The target was histidinol-phosphate aminotransferase from Enterobacterales.

Target sequence: MDAALASLHDDAFVTYSKKSNDTSRQILLQALDALNLDYLPSEANFVFFKLNTPLAAFQQQMKQAGILVGRAFPPADDWCRISLGTPQEMTFVAHTLKQFRSQKQL

Starting binder: SELARILKILRRLSKKDSSLRRFYKLMIRYLKKEGLLSKAVTPEVEDDVKEILEEEDEDYFSESEYESIIEFVNLIMQ

This is the structural model for those sequences.
């Protein structure tokens, strides 16, 4: 479990530059596409996507995997925000999401 | 603009998700209030904008919902 990964995704973690985000964004979006999850395609330093489970449950599962995800954005209660990290960090996130789907937790 | 792109996508997704429909309405009202709506309106959302802004029975949005849209729009515009 990588505590540094969790720290980099905290609310205090500040916006990455557009250059550093492009590769990271594509890694995460490709995973969301593979998982058939809806998302808001944007050039922002985060990805906003729809969950099949309540956000609170997903946040807990991700926290146990060492990943901190964004707070709720009511009234879009089943949508999740993930801030973009490094390509390596997003690869770990993508892998974790695919594991959750294989275990029917996503 | 990015706001315009996001509104179009929110319109499409909100047809199947009532909570996202509320979020879409909230975003339109907030963008109007902040003077940002002209940057976000496209032909696809124009009728919705007129309908939502002319509603006599305005949806009630809580303080937390307004704080949510403020942060969301700020994140988009960074």
């Amino acid at each position: 479990m990588d505590a540094a990964l969790a720290s980099l995704h905290d609310d205090a973690f500040v916006t990455y530059s557009k250059k550093s985000n492009d590769t990271s964004r594509q890694i995460l979006l490709q995973a969301l596409d593979a998982l058939n999850l809806d998302y808001l395609p944007s050039e922002a330093n985060f990805v906003f996507f729809k969950l099949n489970t309540p956000l609170a449950a997903f946040q807990q599962q991700m926290k146990q995997a060492g990943i901190l995800v964004g707070r709720a954005f009511p009234p879009a209660d089943d949508w999740c925000r993930i801030s973009l990290g490094t390509p390596q960090e997003m690869t770990f996130v993508a892998h974790t999401l695919k594991q959750f789907r294989s275990q029917k937790q996503l | 603009s990015e706001l315009a792109r996001i509104l179009k996508i929110l319109r499409r997704l909100s047809k199947k998700d009532s909570s996202l429909r509320r979020f879409y309405k909230l975003m339109i009202r907030y963008l109007k209030k902040e003077g940002l709506l002209s940057k976000a309106v496209t032909p696809e959302v124009e009728d919705d904008v007129k309908e939502i802004l002319e509603e006599e029975d305005e949806d009630y949005f809580s303080e937390s919902e307004y704080e949510s849209i403020i942060e969301f729009v700020n994140l988009i515009m960074q």

However plausible, the structures and binding effects described here were all computed, not measured.

## Step 1: F23D, E65R and E71P

Binder F23, in helix 2, lay against the target's P75 and A76. In helix 5, E65 touched target P74 and P75, and E71 touched target F73. The F23D/E65R/E71P variant was predicted to bind far worse than the running best, then the starting design. It had no reliable docked position. A charge on a nonpolar patch, a charge reversal and a proline in a helix were all possible culprits.

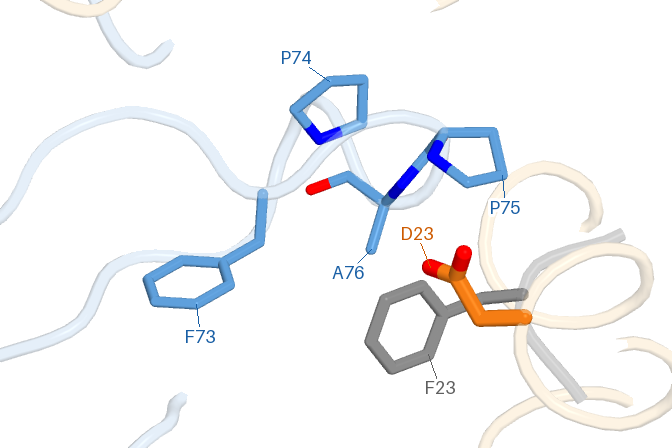
F23D laid onto the earlier design's pose, with the old side chain gray, the new one orange, and target F73, P74, P75 and A76 blue. Each close-up shows one of several predicted models, with close polar atoms joined by dashes; the discussion ignores those that don't recur across predictions.

## Step 2: S68L

Binder S68, in helix 5, sat against target F73 and P74 and hydrogen-bonded to the P74 backbone. Given S68L, binding was expected to fall short of the running best. Leucine touched P74 but could not make the hydrogen bond. The binder shifted, gaining contacts around target F73 and P74 while its I9 left P41, its L10 left L40 and its D17 lost a salt bridge to K50. The branched side chain probably could not fit without displacing the binder.

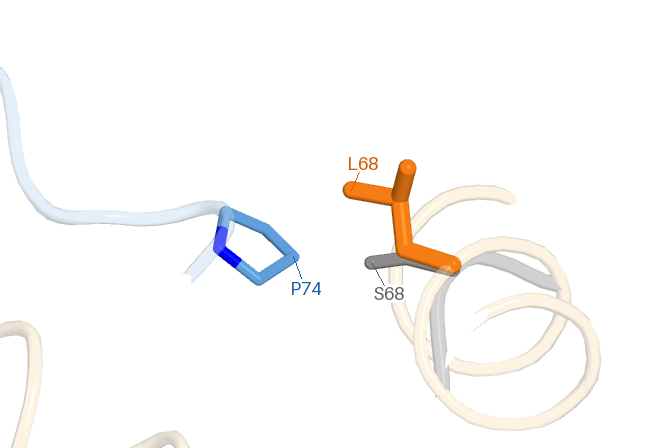
S68L beside target P74, with the old binder laid onto the new pose.

## Step 3: F23Q and E71Q

Glutamines replaced binder F23, on target P75 and A76, and binder E71, on target F73. In predicted binding, the advantage went to the running best by a wide margin. The variant could not be placed with confidence. E71Q was chemically the milder mutation, so I suspected the lost aromatic ring, though the pair did not isolate it.

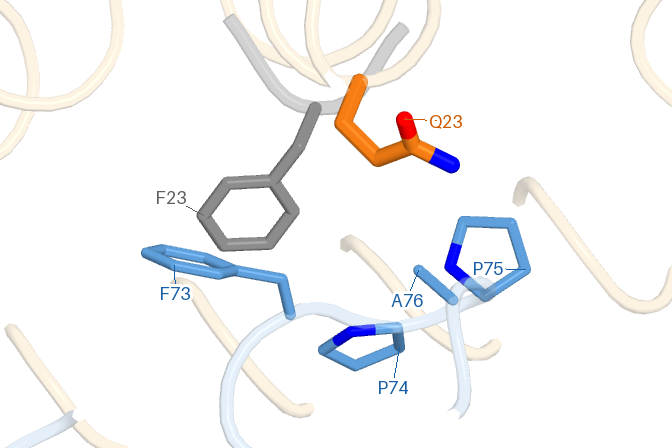
F23Q with target F73, P74, P75 and A76.

## Step 4: L13F and F23E

Binder L13, in helix 1, rested on target D38 and W79. It became phenylalanine, while F23, on target P75 and A76, became glutamate. The computed call was much worse, again with no dependable pose. A carboxylate seemed ill suited to proline and alanine, and any effect of L13F was hidden behind it.

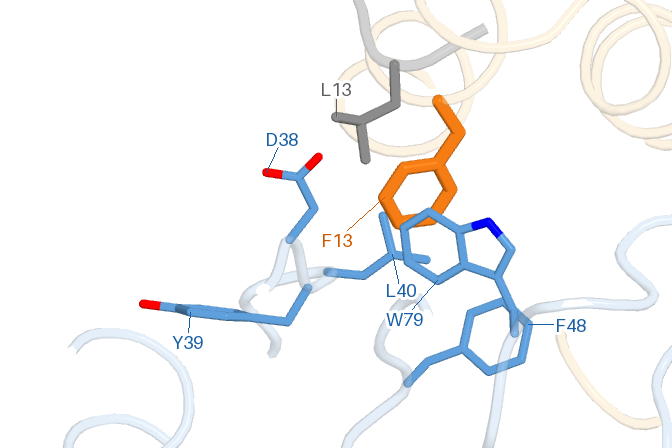
L13F laid onto the earlier design's pose, with target D38, Y39, L40, F48 and W79.

## Step 5: F23N

This time binder F23, the ring covering target P75 and A76, was changed alone. Against the target, F23N was predicted to perform far worse than the running best. No convincing complex emerged, so a polar residue here was enough to reproduce the earlier losses. Phenylalanine probably supplied a broad nonpolar face that a small amide could not, and may also have supported the binder's own core.

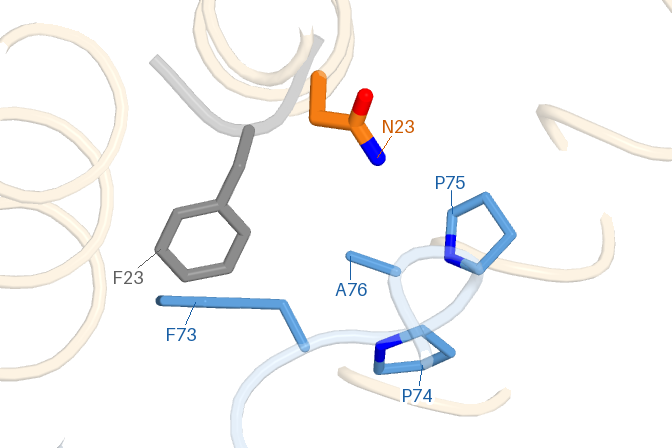
F23N with target F73, P74, P75 and A76.

## Step 6: L20V and L75I

Binder L20, in helix 2, touched target W79, and L75, in helix 5, touched target F46 and R81. With L20V and L75I, binding was expected to roughly equal the running best, which was retained. V20 still reached W79, and I75 kept F46 but not R81. Binder R12 gained a salt bridge to target D38, while binder D17 lost its hydrogen bond to W79. Staying aliphatic apparently preserved enough packing at both sites.

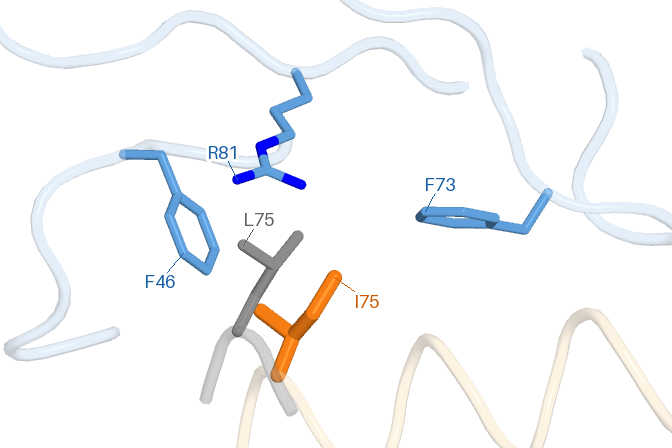
L75I with target F46, F73 and R81.

## Step 7: S68Y

Tyrosine replaced binder S68, which touched target F73 and bonded to the backbone of P74. Predicted binding came out about a tie, and the running best stayed. Y68 lay along target R71, A72 and F73, and binder F23 moved from P75 and A76 to F73. The serine's hydrogen bond was therefore not indispensable. The flat ring seemingly found enough new surface to compensate, as leucine had not.

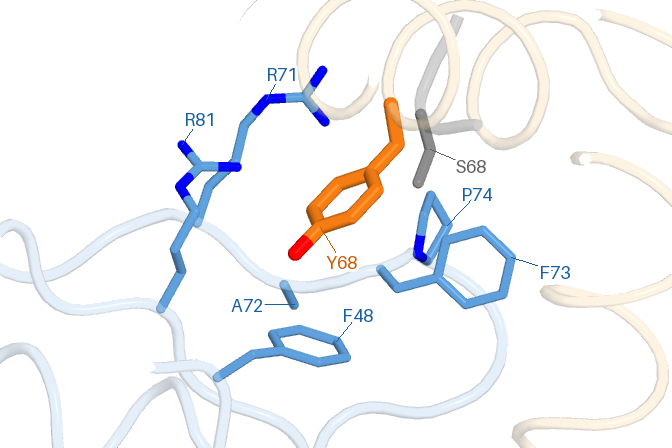
S68Y with target F48, R71, A72, F73, P74 and R81.

## Step 8: S64E

Binder S64, in helix 5, only grazed target P74. For S64E, the computed call was better, and it became the running best. The longer side chain settled against P74. Elsewhere, binder K16 formed a salt bridge with target D38, and binder S19 met target D77 and hydrogen-bonded to its backbone. E64 made no salt bridge itself, so its reach, or glutamate's preference for helices, was a likelier explanation than charge pairing.

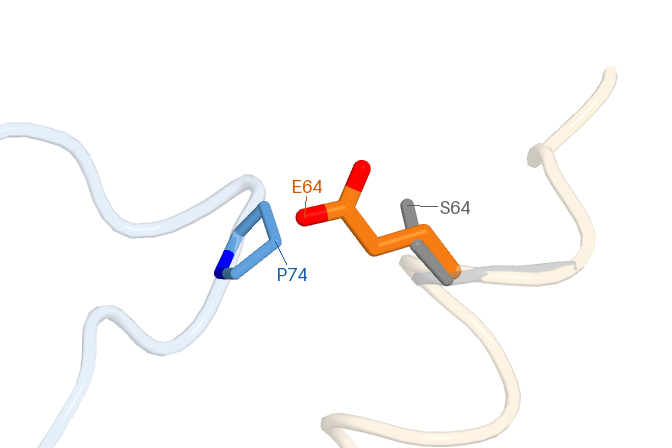
S64E beside target P74.

## Step 9: F23N, L26K and F72L

Binder F23 covered target P75 and A76, L26 in the same helix brushed P75, and F72 in helix 5 nestled among target L40, F46, F48 and F73. The F23N/L26K/F72L variant was predicted to bind much worse than the running best. Its placement was uncertain. Since F23N had done as much alone, this said little about the other mutations.

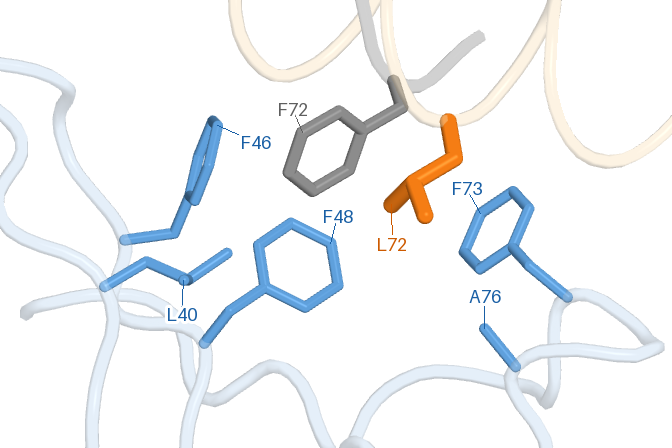
F72L with target L40, F46, F48, F73 and A76.

## Step 10: L26P

Binder L26 made only glancing contact with target P75. Given L26P, the variant was expected to fall far short of the running best. Proline made no consistent contact, and binder S19 let go of target D77. So large a penalty at so marginal a contact suggested damage to helix 2, which also carried F23, since proline lacks the backbone NH that a helix needs.

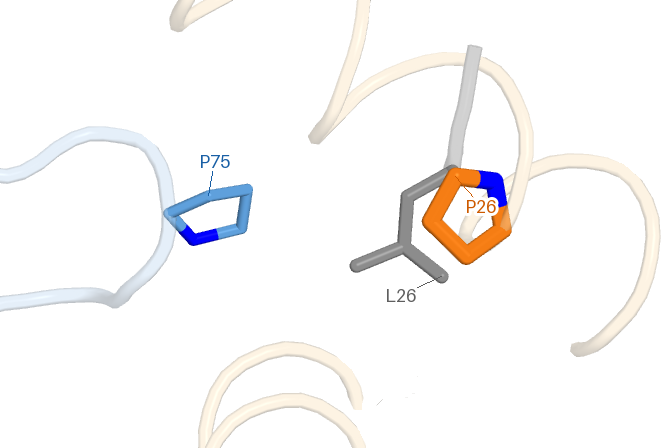
L26P near target P75.

## Step 11: I6V, L26I and I76L

Binder I6, in helix 1, lay on target L40, while L26 and I76 just skimmed target P75 and F46, respectively. Comparing I6V/L26I/I76L with the running best, the predicted advantage went to the variant, and all three mutations were carried forward. V6 kept L40, I26 rested properly on P75, and L76 reached F46. Binder E2 gained a hydrogen bond to the target's A44 backbone, although S19 lost D77. Reshaping these nonpolar side chains probably improved the fit, but none could be credited individually.

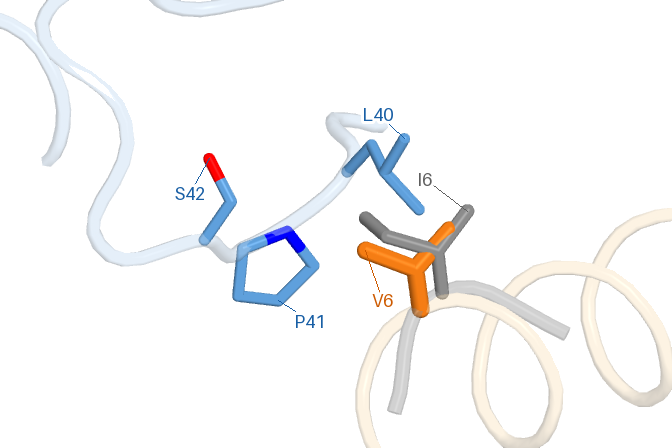
I6V with target L40, P41 and S42.

## Step 12: F23M and L75E

Methionine replaced binder F23, on target P75 and A76, and glutamate replaced binder L75, by now touching target F46, F73 and R81. The computed call was far worse. M23 reached F48 and P75 but not A76, and E75 kept F46 and formed a salt bridge with R81 but lost F73. Binder E2, V6 and L13 also lost contacts. The new ion pair did not rescue the design, perhaps because it put charge beside aromatic rings, though methionine may equally have been a poor substitute for phenylalanine.

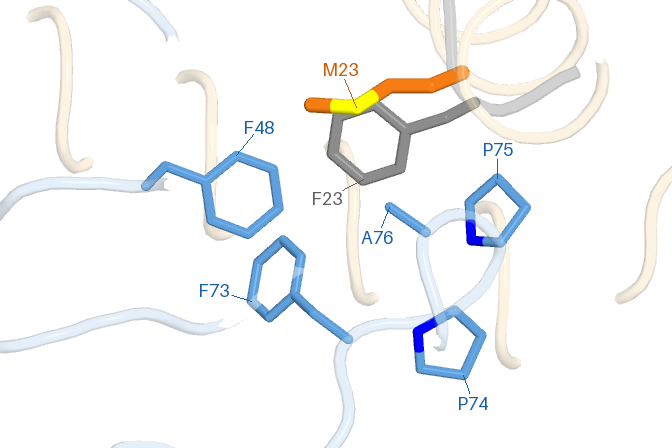
F23M with target F48, F73, P74, P75 and A76.

## Step 13: I9A and I69V

Binder I9, in helix 1, touched target L40 and P41, whereas I69, in helix 5, had no regular contact with the target. The I9A/I69V variant was predicted to outperform the running best and took its place. A9 kept only P41, and V69 lightly touched target P74 and P75. Binder V6 left L40 and E65 left P74, but S19 now hydrogen-bonded to the target backbone at P75 and D77. Trimming bulk may have let the helices seat better, although either mutation could have been responsible.

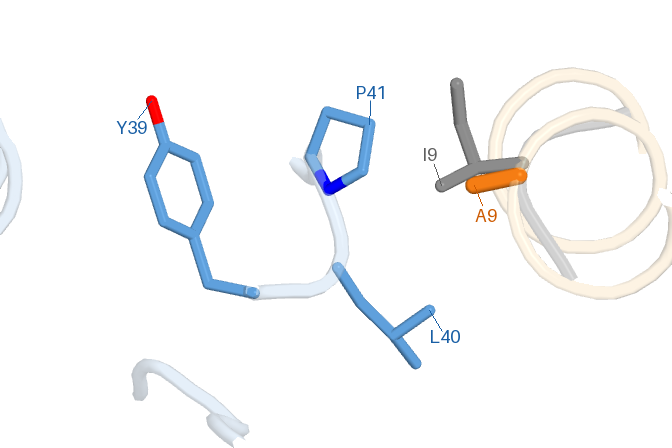
I9A with target Y39, L40 and P41.

## Step 14: A9V and E65D

Binder A9 sat on target P41, and binder E65 on target P75. With A9V and E65D, binding was expected to fall short of the running best. Yet V9 recovered L40, and D65 touched both P74 and P75, so the contacts did not explain the loss. One possibility was that valine and aspartate favor helices less than the residues they replaced.

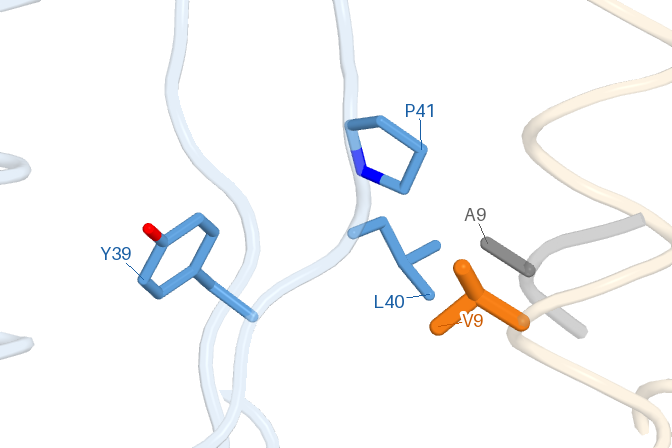
A9V with target Y39, L40 and P41.

## Step 15: S19F and E71I

Binder S19, in helix 2, bonded to the target backbone at P75 and D77. Binder E71 lay on target F73 and by now formed a salt bridge with target R71. Against S19F/E71I, the running best held a large predicted advantage. F19 spread over F73, P75 and A76, binder R22 and F23 lost P75, and I71 had no lasting contact. Both polar interactions were gone, and the new ring probably competed with F23 for the same surface.

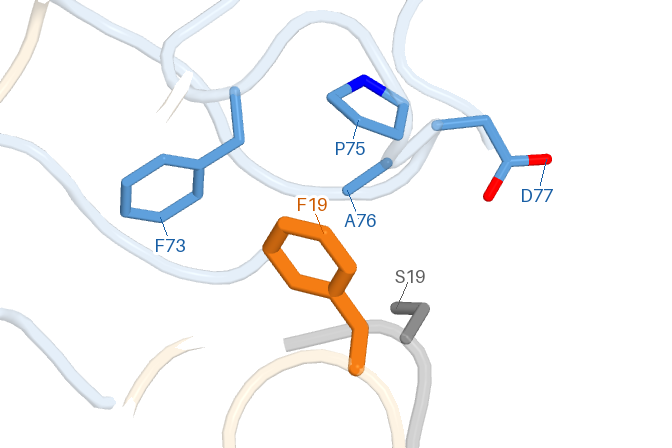
S19F with target F73, P75, A76 and D77.

## Step 16: E71I and L76E

Isoleucine again replaced binder E71, partner to target R71 and F73. Glutamate replaced binder L76, which in this design only brushed target S42, A44 and F46. The computed call was worse. I71 touched F73 without the salt bridge, E76 remained peripheral, and binder R5 left target P41. Losing the ion pair was a plausible cause, though L76E could have contributed. The milder penalty hinted that S19F had added to the damage in step 15.

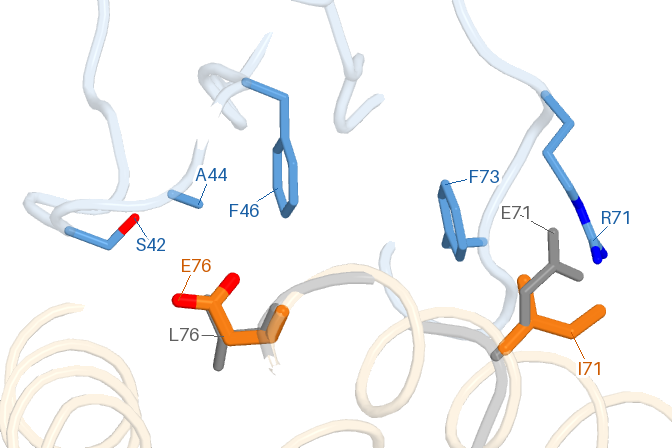
L76E and E71I with target S42, A44, F46, R71 and F73.

## Step 17: F72V

Binder F72 filled the space among target L40, F46, F48 and F73. Against the target, F72V was predicted to perform far worse than the running best. Valine reached only F73, while binder L75 lost F73 and S19 lost D77. Being nonpolar was evidently not enough, and the site probably needed a side chain large enough to span the cluster.

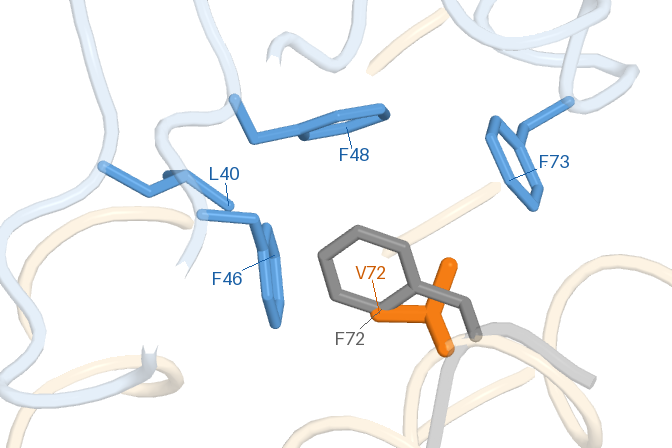
F72V with target L40, F46, F48 and F73.

## What the predictions favored

The best design overall came from step 13 and carried I6V, I9A, L26I, S64E, I69V and I76L. It had a confidently modelled interface and was predicted to bind far better than the start.

Final binder: SELARVLKALRRLSKKDSSLRRFYKIMIRYLKKEGLLSKAVTPEVEDDVKEILEEEDEDYFSEEEYESVIEFVNLLMQ

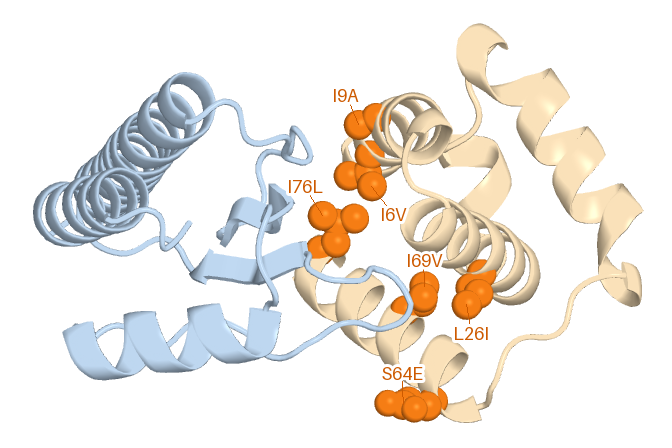
The whole final complex, with the target pale blue, the binder pale orange and the side chains that differ from the start as orange spheres.

Above all, the predictions favored phenylalanine at binder positions 23 and 72, the first over target P75 and A76, the second among target L40, F46, F48 and F73. Aliphatic residues surrounded these anchors: binder L10 on target L40, L13 and L20 on W79, I26 on P75, and L75 on F46. The gains came from modest adjustments, namely a longer side chain at binder 64, reshaped aliphatics at 6, 26 and 76 together, and smaller ones at 9 and 69 together.

The best model also held polar contacts, though their individual worth was not established. Binder K16, D17, R5 and E71 paired with target D38, K50, E43 and R71, respectively, and binder E2, S19 and S68 hydrogen-bonded to the target backbone. Position 68 accepted serine or tyrosine better than leucine.

The clearest things to avoid were a polar residue at binder 23, a small one at 72 and a proline within helix 2. With less certainty, the predictions also argued against charge at binder 75, bulk at 19 and giving up the glutamate at 71.